Biochemist: The target is a LytTR family transcriptional regulator from Azospirillum doebereinerae, possibly just one domain, and the binder is a nanobody, numbered sequentially rather than by an antibody scheme.

Target: MKLPLLRGKATVLIDIADVVCLTAQGHYSQATTSSATSLCPLTLAELERRIGLRLFMRVHRKHLVNLRHVDRVDGRWGLHLSGEQKLRIPIGREKVKIVRRLRAV

Starting design: QVQLQESGGGLVQAGGSLRLSCVASGRIDSTTLMVWFRQAPGKERKFVAAIRGGATGYAESVKGRFTISRDNAKNTVHLQMNSLKPEDTAVYYCHSLNIDTFEQYWGKGTQVTVSS

Predicted structure:
């Protein structure tokens, strides 16, 4: 599956597997890959419908995270993601339920 | 096949305004992303603004000065450019992407020149 990203001099199509995290930005989303962040012209809700919930999890009202790119969960309910950006994403509501699902992956 | 035609470029003094238009020959609907890119002399083409449905996005350098809008009845997208600066001088390109089929199209560009 491909996502359209607004990057540099063109709209590029990126394999969803290479996306580490999707973060709400206005009515669109920011897509973070291992080396870059780009505007994705879909909402998180649209992205959830297109991607499905097996590979990505909605861990926060503003964040949809690729489960294959979660390195660890810290003691303050943060997800540490892989890649050069070394992102830490806070878990929003339902912290215990989300951590349980992450460990079942 | 979709064809895109830009218009509204020209020469304007710093602080002035211009309104660009992009007319599409094909249907624009909720699956159609419309984007403005610009390319300044000697630089790479860069994203300016995008619209799909009612949702918009802007490059940081143009936020608050530029407004993208859409007239669905006329298959037209506009870029209202206010408080223009010499660094806004570029060829402005209209671009479309269908978010379901990934078909992409480009206009030929319209020149905007902002003099000090």
């Amino acid at each position: 599956m491909k996502l359209p990203l607004l990057r540099g001099k063109a709209t590029v199509l990126i394999d969803i597997a290479d996306v580490v995290c999707l973060t709400a930005q206005g009515h669109y989303s920011q897509a973070t890959t291992s080396s870059a962040t780009s505007l994705c012209p879909l909402t998180l809700a649209e992205l959830e419908r297109r991607i499905g919930l097996r590979l990505f999890m909605r861990v926060h009202r503003k964040h949809l995270v690729n489960l294959r790119h979660v390195d660890r969960v810290d003691g303050r309910w943060g997800l540490h993601l892989s890649g050069e950006q070394k992102l830490r994403i806070p878990i929003g509501r339902e912290k215990v339920k989300i951590v349980r699902r992450l460990r079942a992956v | 096949q979709v064809q895109l035609q830009e218009s509204g470029g020209g020469l304007v003094q710093a602080g002035g305004s211009l309104r660009l238009s992009c007319v599409a020959s094909g249907r624009i609907d909720s699956t159609t992303l419309m984007v403005w890119f610009r390319q300044a002399p000697g630089k790479e083409r860069k994203f300016v603004a995008a619209i799909r449905g009612g949702a918009t996005g802007y490059a940081e350098s143009v936020k608050g000065r530029f407004t993208i809008s859409r007239d669905n009845a006329k298959n037209t997208v506009h870029l209202q450019m206010n408080s223009l600066k010499p660094e806004d001088t570029a060829v402005y390109y209209c671009h479309s992407l269908n978010i379901d089929t990934f078909e992409q199209y480009w206009g030929k560009g319209t020149q905007v020149t902002v003099s000090s």

How does the nanobody sit?

Structural biologist: Every structure and outcome here is a computed prediction, not a laboratory measurement. The binder's CDR2 meets the target's His27 and Tyr28, with binder Arg52 reaching target Glu46. CDR1 touches target Pro41, and CDR3 runs from target Lys2, Pro4, Thr11 and Leu13 across to Arg50. The framework joins in: binder Phe37, Arg45 and Phe47 cover target Leu6, Lys9 and Ala10.

Biochemist: In CDR2, Ala55 rests against target His27 and Tyr28, with a backbone hydrogen bond to the latter. Should we expect Ala55→Leu to improve the binder?

Structural biologist: No, expect no meaningful difference. Leucine keeps those contacts, and binder Thr56 gains a backbone bond to target His27, while binder Ile99 leaves target Arg50. The extra bulk apparently adds little, so the starting design remains the running best.

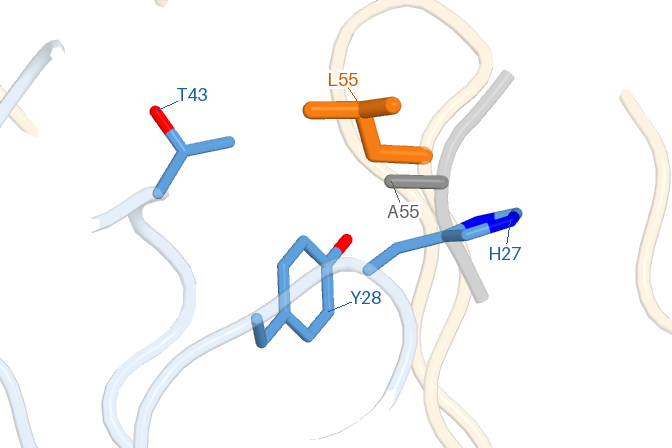
Ala55→Leu beside target His27 and Tyr28, with the old side chain gray, the new one orange and target residues blue. In every panel, a dashed line is a polar contact in that particular model; the description keeps to bonds found in a majority of the models.

Biochemist: Phe102, in CDR3, lies against target Lys2 and Leu13. Could Phe102→Lys cost the binder some grip?

Structural biologist: No, the predicted grip stays as before. Lysine still touches target Leu13 and hydrogen-bonds to the backbone of Lys2. Its long hydrocarbon stem probably substitutes for the ring.

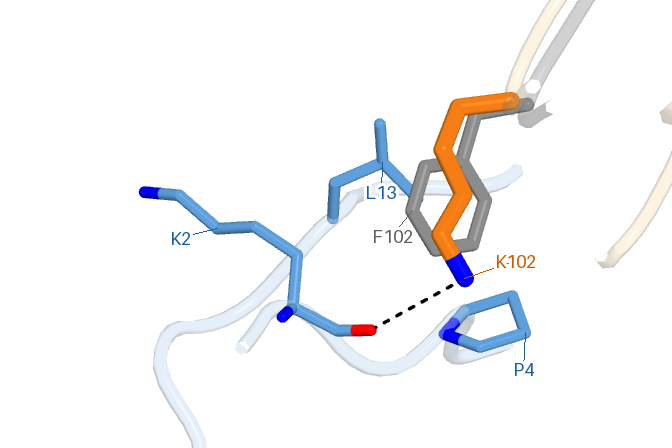
Phe102→Lys with target Lys2, Pro4 and Leu13.

Biochemist: Leu33, in CDR1, leans on target Pro41. What would you anticipate from Leu33→Phe?

Structural biologist: Essentially no difference in predicted binding. The ring reaches target Tyr28 as well as Pro41. Binder Arg52 and Phe102 gain packing on target Tyr28 and Pro4 respectively, but binder Ile99 loses target Arg50. More contact need not mean a better design.

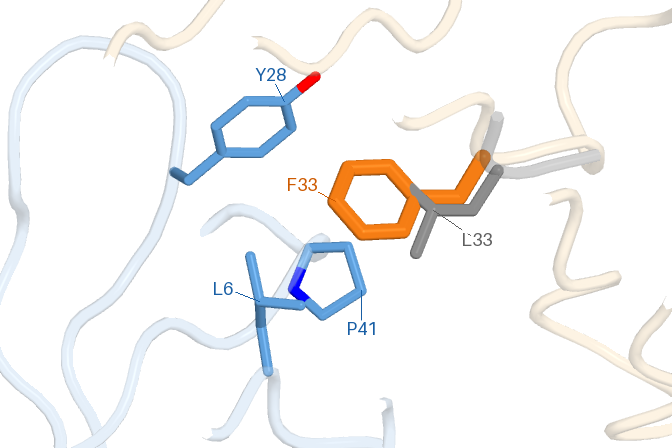
Leu33→Phe with target Leu6, Tyr28 and Pro41.

Biochemist: Ala50, in CDR2, only grazes target Leu6 and Tyr28. Is Ala50→Lys affinity-enhancing, affinity-reducing or neutral?

Structural biologist: Predicted to be strongly affinity-reducing. No reliable binding arrangement emerges. A long, charged side chain is probably hard to bury in this largely nonpolar space.

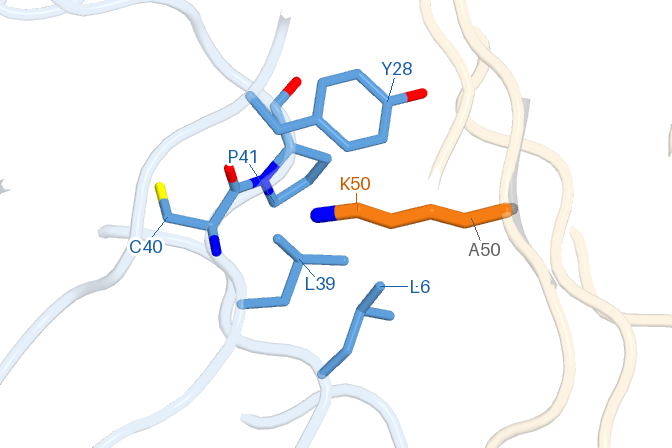
Ala50→Lys overlaid on the earlier design's pose, near target Leu6, Tyr28 and Leu39.

Biochemist: I'm worried that Ala50→Val, at that same light contact, might wreck binding. Should I be?

Structural biologist: No, it is predicted to leave binding alone. Valine settles against target Leu6 and Tyr28. The space seems to accept a small nonpolar group without rewarding it.

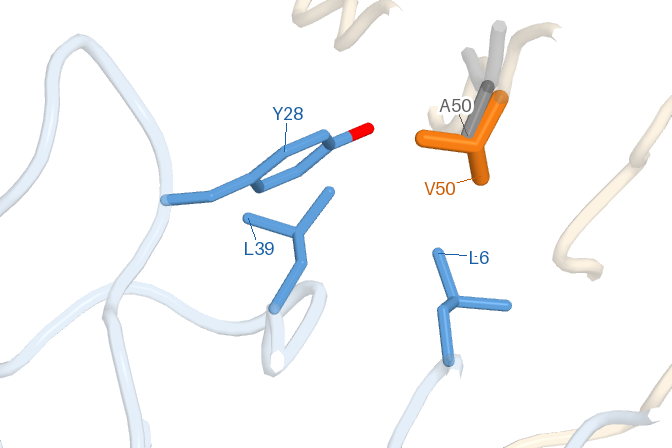
Ala50→Val with target Leu6, Tyr28 and Leu39.

Biochemist: Back to Phe102, against target Lys2 and Leu13. Would a Phe102→Val variant beat the running best?

Structural biologist: Probably not; it is predicted to fall short. Valine holds target Leu13 but loses Lys2. Unlike phenylalanine or lysine, it seems too short to span both.

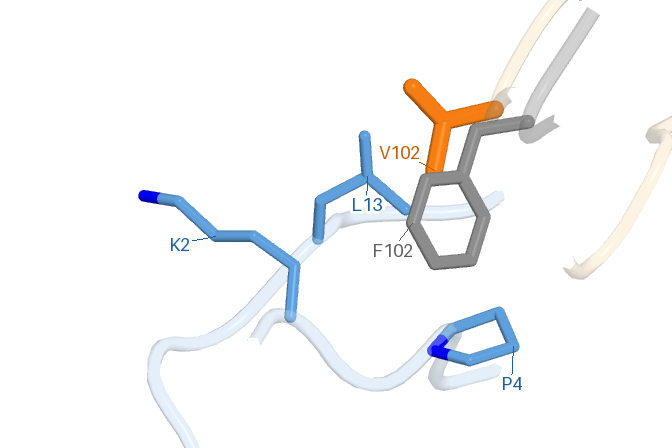
Phe102→Val with target Lys2, Pro4 and Leu13.

Biochemist: Gly57, in CDR2, just brushes target Tyr28 and Leu39, while Phe102 meets target Lys2 and Leu13. Should Gly57→Glu together with Phe102→Leu improve the binder?

Structural biologist: Yes, improvement is expected, and this becomes the running best. Glu57 lies against target Tyr28 and Leu39, Leu102 touches target Pro4 as well as Lys2 and Leu13, and binder Gln104 gains packing on target Thr11. Fuller coverage of both patches may explain it, though this variant cannot apportion the credit.

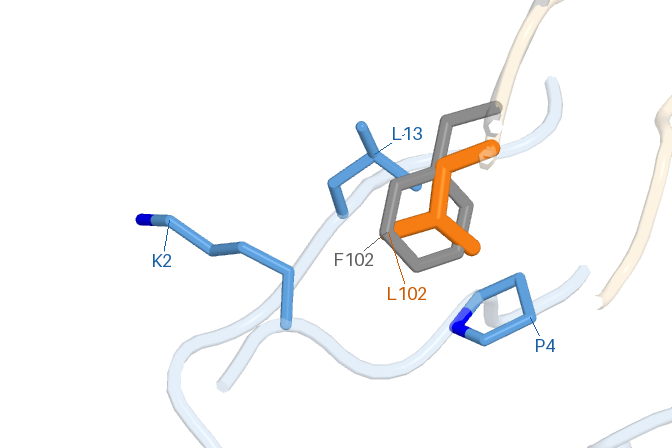
Phe102→Leu with target Lys2, Pro4 and Leu13.

Biochemist: Arg52, in CDR2, forms a salt bridge with target Glu46, hydrogen-bonds to Pro41's backbone, and bonds to and rests on Tyr28. Gln104, in CDR3, touches target Thr11 and bonds to its backbone. Could Arg52→Phe with Gln104→Glu loosen the grip?

Structural biologist: Yes, the predicted grip loosens drastically, leaving no dependable pose. Phenylalanine cannot form a salt bridge, and glutamate lacks the amide that can donate a hydrogen bond. Either change, or both, could be responsible.

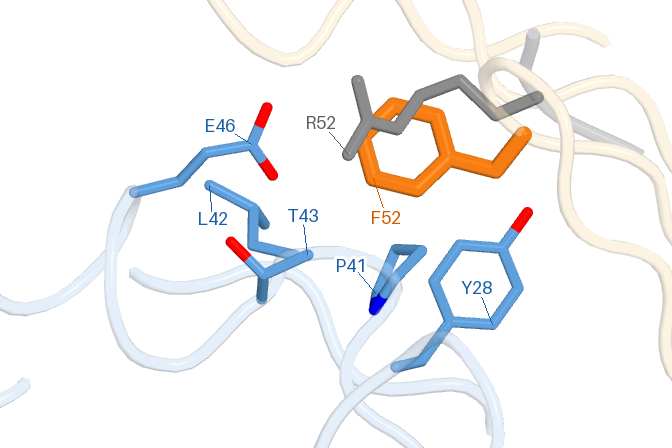
Arg52→Phe overlaid on the earlier design's pose, near target Tyr28, Pro41 and Glu46.

Biochemist: In the current design, Ala50 only skims target Leu6. What would you anticipate from Ala50→Lys in this setting?

Structural biologist: A steep predicted decline, again without a trustworthy pose. The changes elsewhere seem to have made no room for a long, charged residue.

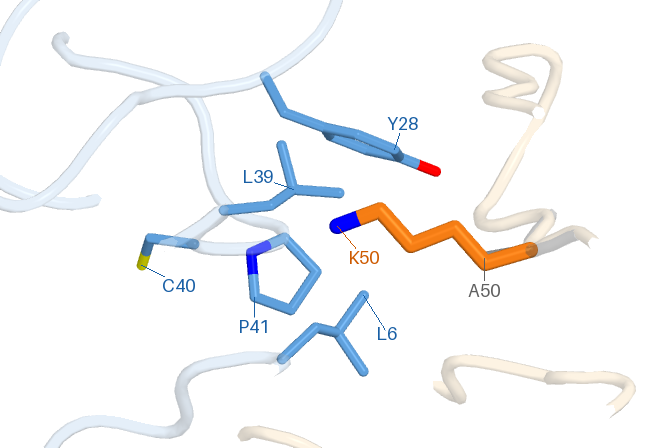
Ala50→Lys overlaid on the earlier design's pose, beside target Leu6, Tyr28 and Pro41.

Biochemist: Ile51, in CDR2, hardly reaches target Tyr28. How would you categorise the effect of Ile51→Pro on affinity?

Structural biologist: Sharply affinity-reducing, as modelled. Proline gains a backbone bond to target Tyr28, but binder Ala55 loses both its bond and its packing there. Binder Arg45 also switches to bonding target Lys9 through its own backbone. Proline's rigid ring probably distorts the strand supporting CDR2.

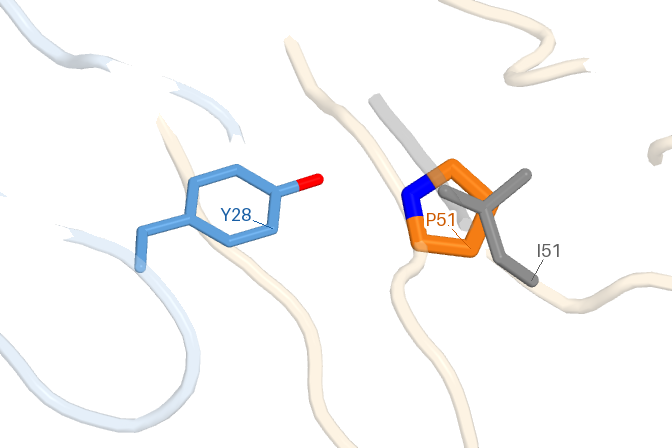
Ile51→Pro beside target Tyr28.

Biochemist: Asp100, in CDR3, forms a salt bridge with target Arg50. Should I worry that Asp100→Gln might damage binding?

Structural biologist: Yes, binding is predicted to worsen. Glutamine makes only glancing contact with target Arg50. A neutral amide seems a poor replacement for the negative charge.

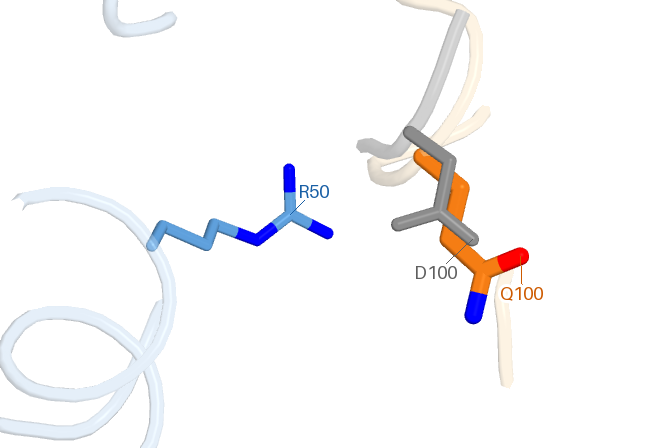
Asp100→Gln beside target Arg50.

Biochemist: Ala55 still touches target His27 and Tyr28, with its backbone bond to Tyr28. Would Ala55→Gly beat the running best?

Structural biologist: Most likely, yes; it is predicted to bind better and is carried forward. Glycine gives up the packing but keeps the bond, so contacts don't explain the gain. Perhaps the loop favors a backbone shape that glycine adopts more easily than alanine or leucine.

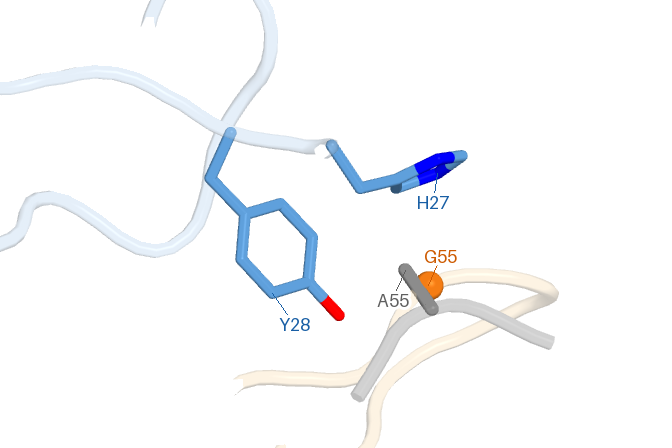
Ala55→Gly with target His27 and Tyr28.

Biochemist: Glu57 now bonds to the backbone of target His27 and lies against Tyr28 and Leu39. Should we expect Glu57→Phe to help?

Structural biologist: No, expect much the same binding. The ring keeps the packing but drops the hydrogen bond, and binder Trp106 loses contact with target Ala10. Covering this patch may matter more than carrying a charge. Glu57 stays.

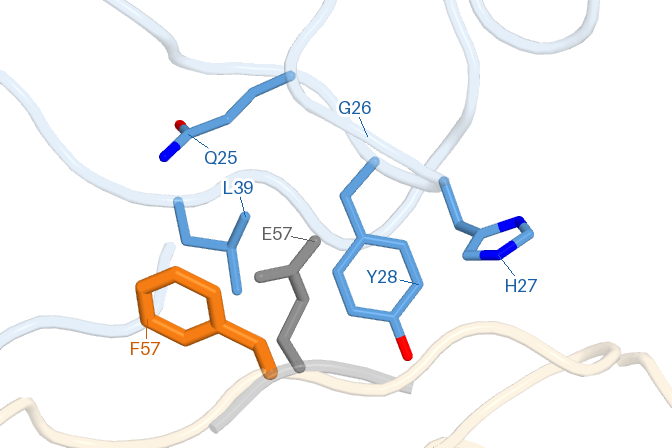
Glu57→Phe with target His27, Tyr28 and Leu39.

Biochemist: Thr56, in CDR2, makes only slight contact with target His27 and Tyr28. Could Thr56→Tyr cost some grip?

Structural biologist: No, the predicted grip tightens, making this the running best. Tyrosine rests against target His27, and its broad ring probably covers the histidine better than threonine can.

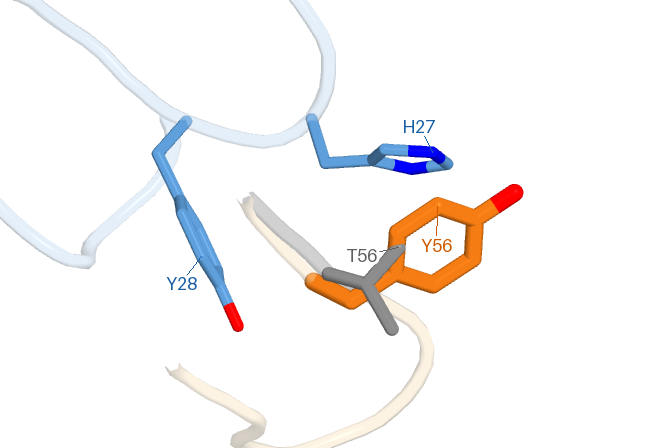
Thr56→Tyr with target His27 and Tyr28.

Biochemist: Leu102 currently touches target Lys2 and Leu13. What would you anticipate from the reversal, Leu102→Phe?

Structural biologist: Essentially the same predicted binding, so leucine stays. Phenylalanine touches the same pair, and binder Ile99 gains a backbone bond to target Arg50. Both residues seem long enough, which hints that the earlier joint gain owed more to Glu57, although the surroundings now differ.

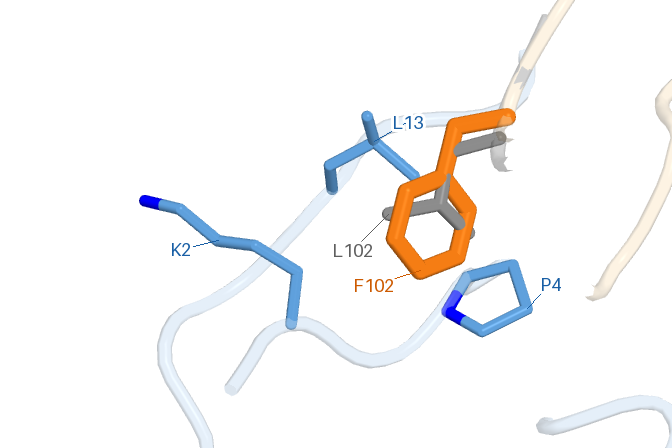
Leu102→Phe with target Lys2, Pro4 and Leu13.

Biochemist: Leu97, in CDR3, sits against target Pro4 and Thr11. Does Leu97→Asp enhance affinity, reduce it or leave it alone?

Structural biologist: It is predicted to reduce it severely, and no convincing pose remains. Aspartate probably sacrifices nonpolar packing while putting a charge where water has little access.

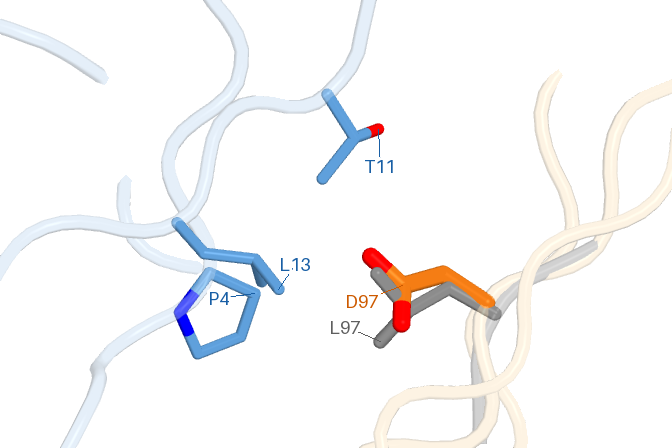
Leu97→Asp overlaid on the earlier design's pose, near target Pro4, Thr11 and Leu13.

Biochemist: Thr31, in CDR1, has no consistent contact with the target. Should I worry about Thr31→Val?

Structural biologist: No, predicted binding seems unaffected. Valine makes no lasting contact either, though binder Glu57 regains its bond to target His27's backbone. A similarly sized residue outside the interface presumably matters little.

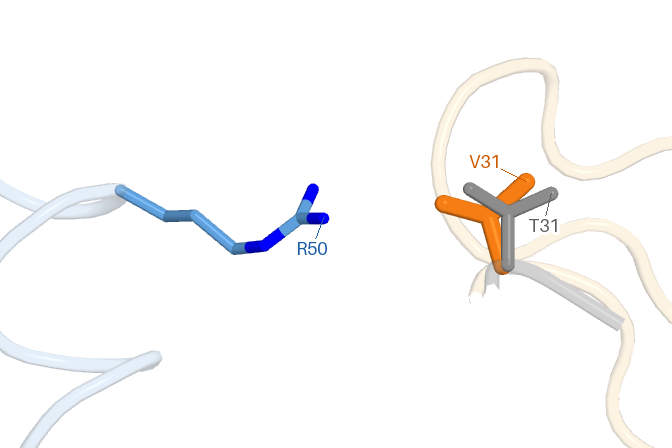
Thr31→Val with target Arg50.

Biochemist: Arg52 has its salt bridge with target Glu46 and its hydrogen bonds to Tyr28 and Pro41. Would Arg52→Tyr alone beat the running best?

Structural biologist: Probably not; it is predicted to fall far short. Tyrosine keeps the backbone bond to target Tyr28, touches Leu42 and Glu46, and hydrogen-bonds to Glu46 and Arg50. Binder Tyr56 gains a backbone bond to target Tyr28, while binder Val35 loses target Leu6. The salt bridge and Pro41 bond are gone, and neutral contacts apparently cannot replace them. That fits the phenylalanine variant too.

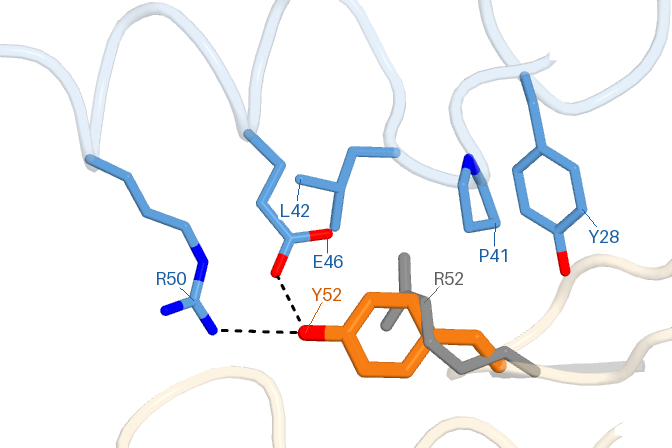
Arg52→Tyr with target Tyr28, Pro41, Leu42, Glu46 and Arg50.

Biochemist: Leu33 still leans on target Pro41. In this setting, should we expect Leu33→Phe to improve the binder?

Structural biologist: No, expect no real difference. The ring stays on target Pro41. Binder Phe37, Arg52 and Leu102 pick up packing on target Leu6, Tyr28 and Pro4 respectively, while binder Val35 and Ile99 lose target Leu6 and Arg50. The gains and losses may cancel.

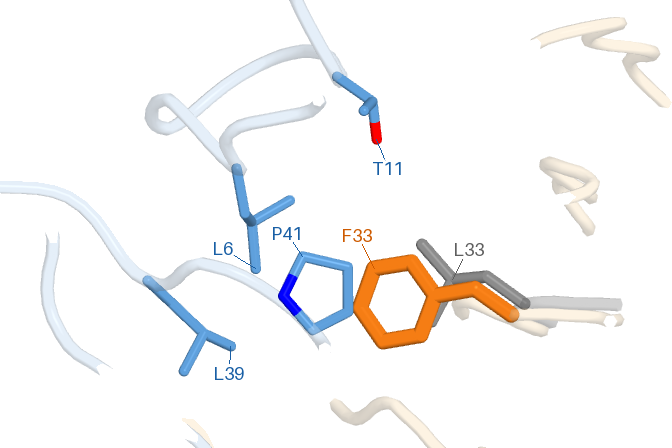
Leu33→Phe with target Leu6, Leu39 and Pro41.

Biochemist: Which design comes out best overall?

Structural biologist: The one carrying Ala55→Gly, Thr56→Tyr, Gly57→Glu and Phe102→Leu. It is predicted to bind far better than the starting design, though its modelled interface is only moderately certain.

Final design: QVQLQESGGGLVQAGGSLRLSCVASGRIDSTTLMVWFRQAPGKERKFVAAIRGGGYEYAESVKGRFTISRDNAKNTVHLQMNSLKPEDTAVYYCHSLNIDTLEQYWGKGTQVTVSS

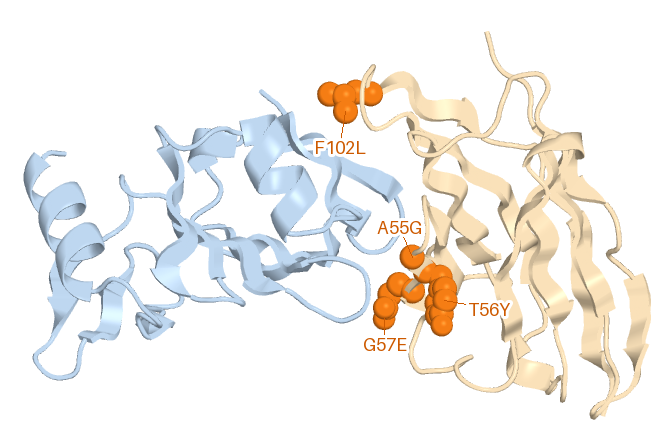
The whole final complex, with the target pale blue, the binder pale orange and side chains that differ from the start as orange spheres.

Biochemist: What does this target want from a binder?

Structural biologist: The predictions favor complementary charges on its helical residues: binder Arg52 opposite target Glu46, and binder Asp100 opposite target Arg50. Around target His27, Tyr28 and Leu39, they favor a CDR2 with glycine at 55, tyrosine at 56, and a side chain at 57 that covers the surface, as glutamate and phenylalanine both do.

They also favor nonpolar Leu97 over target Pro4 and Thr11, and enough length at binder position 102 to span target Lys2 and Leu13. Binder position 50 suits alanine or valine, and 33 accepts leucine or phenylalanine. Binder Phe37, Arg45, Phe47 and His95 meet the target's Leu6 to Thr11 stretch in both the starting and final designs, but their importance is untested.

In the binder, the predictions argue against lysine at 50, aspartate at 97, proline at 51, a residue as short as valine at 102, and giving up either salt bridge.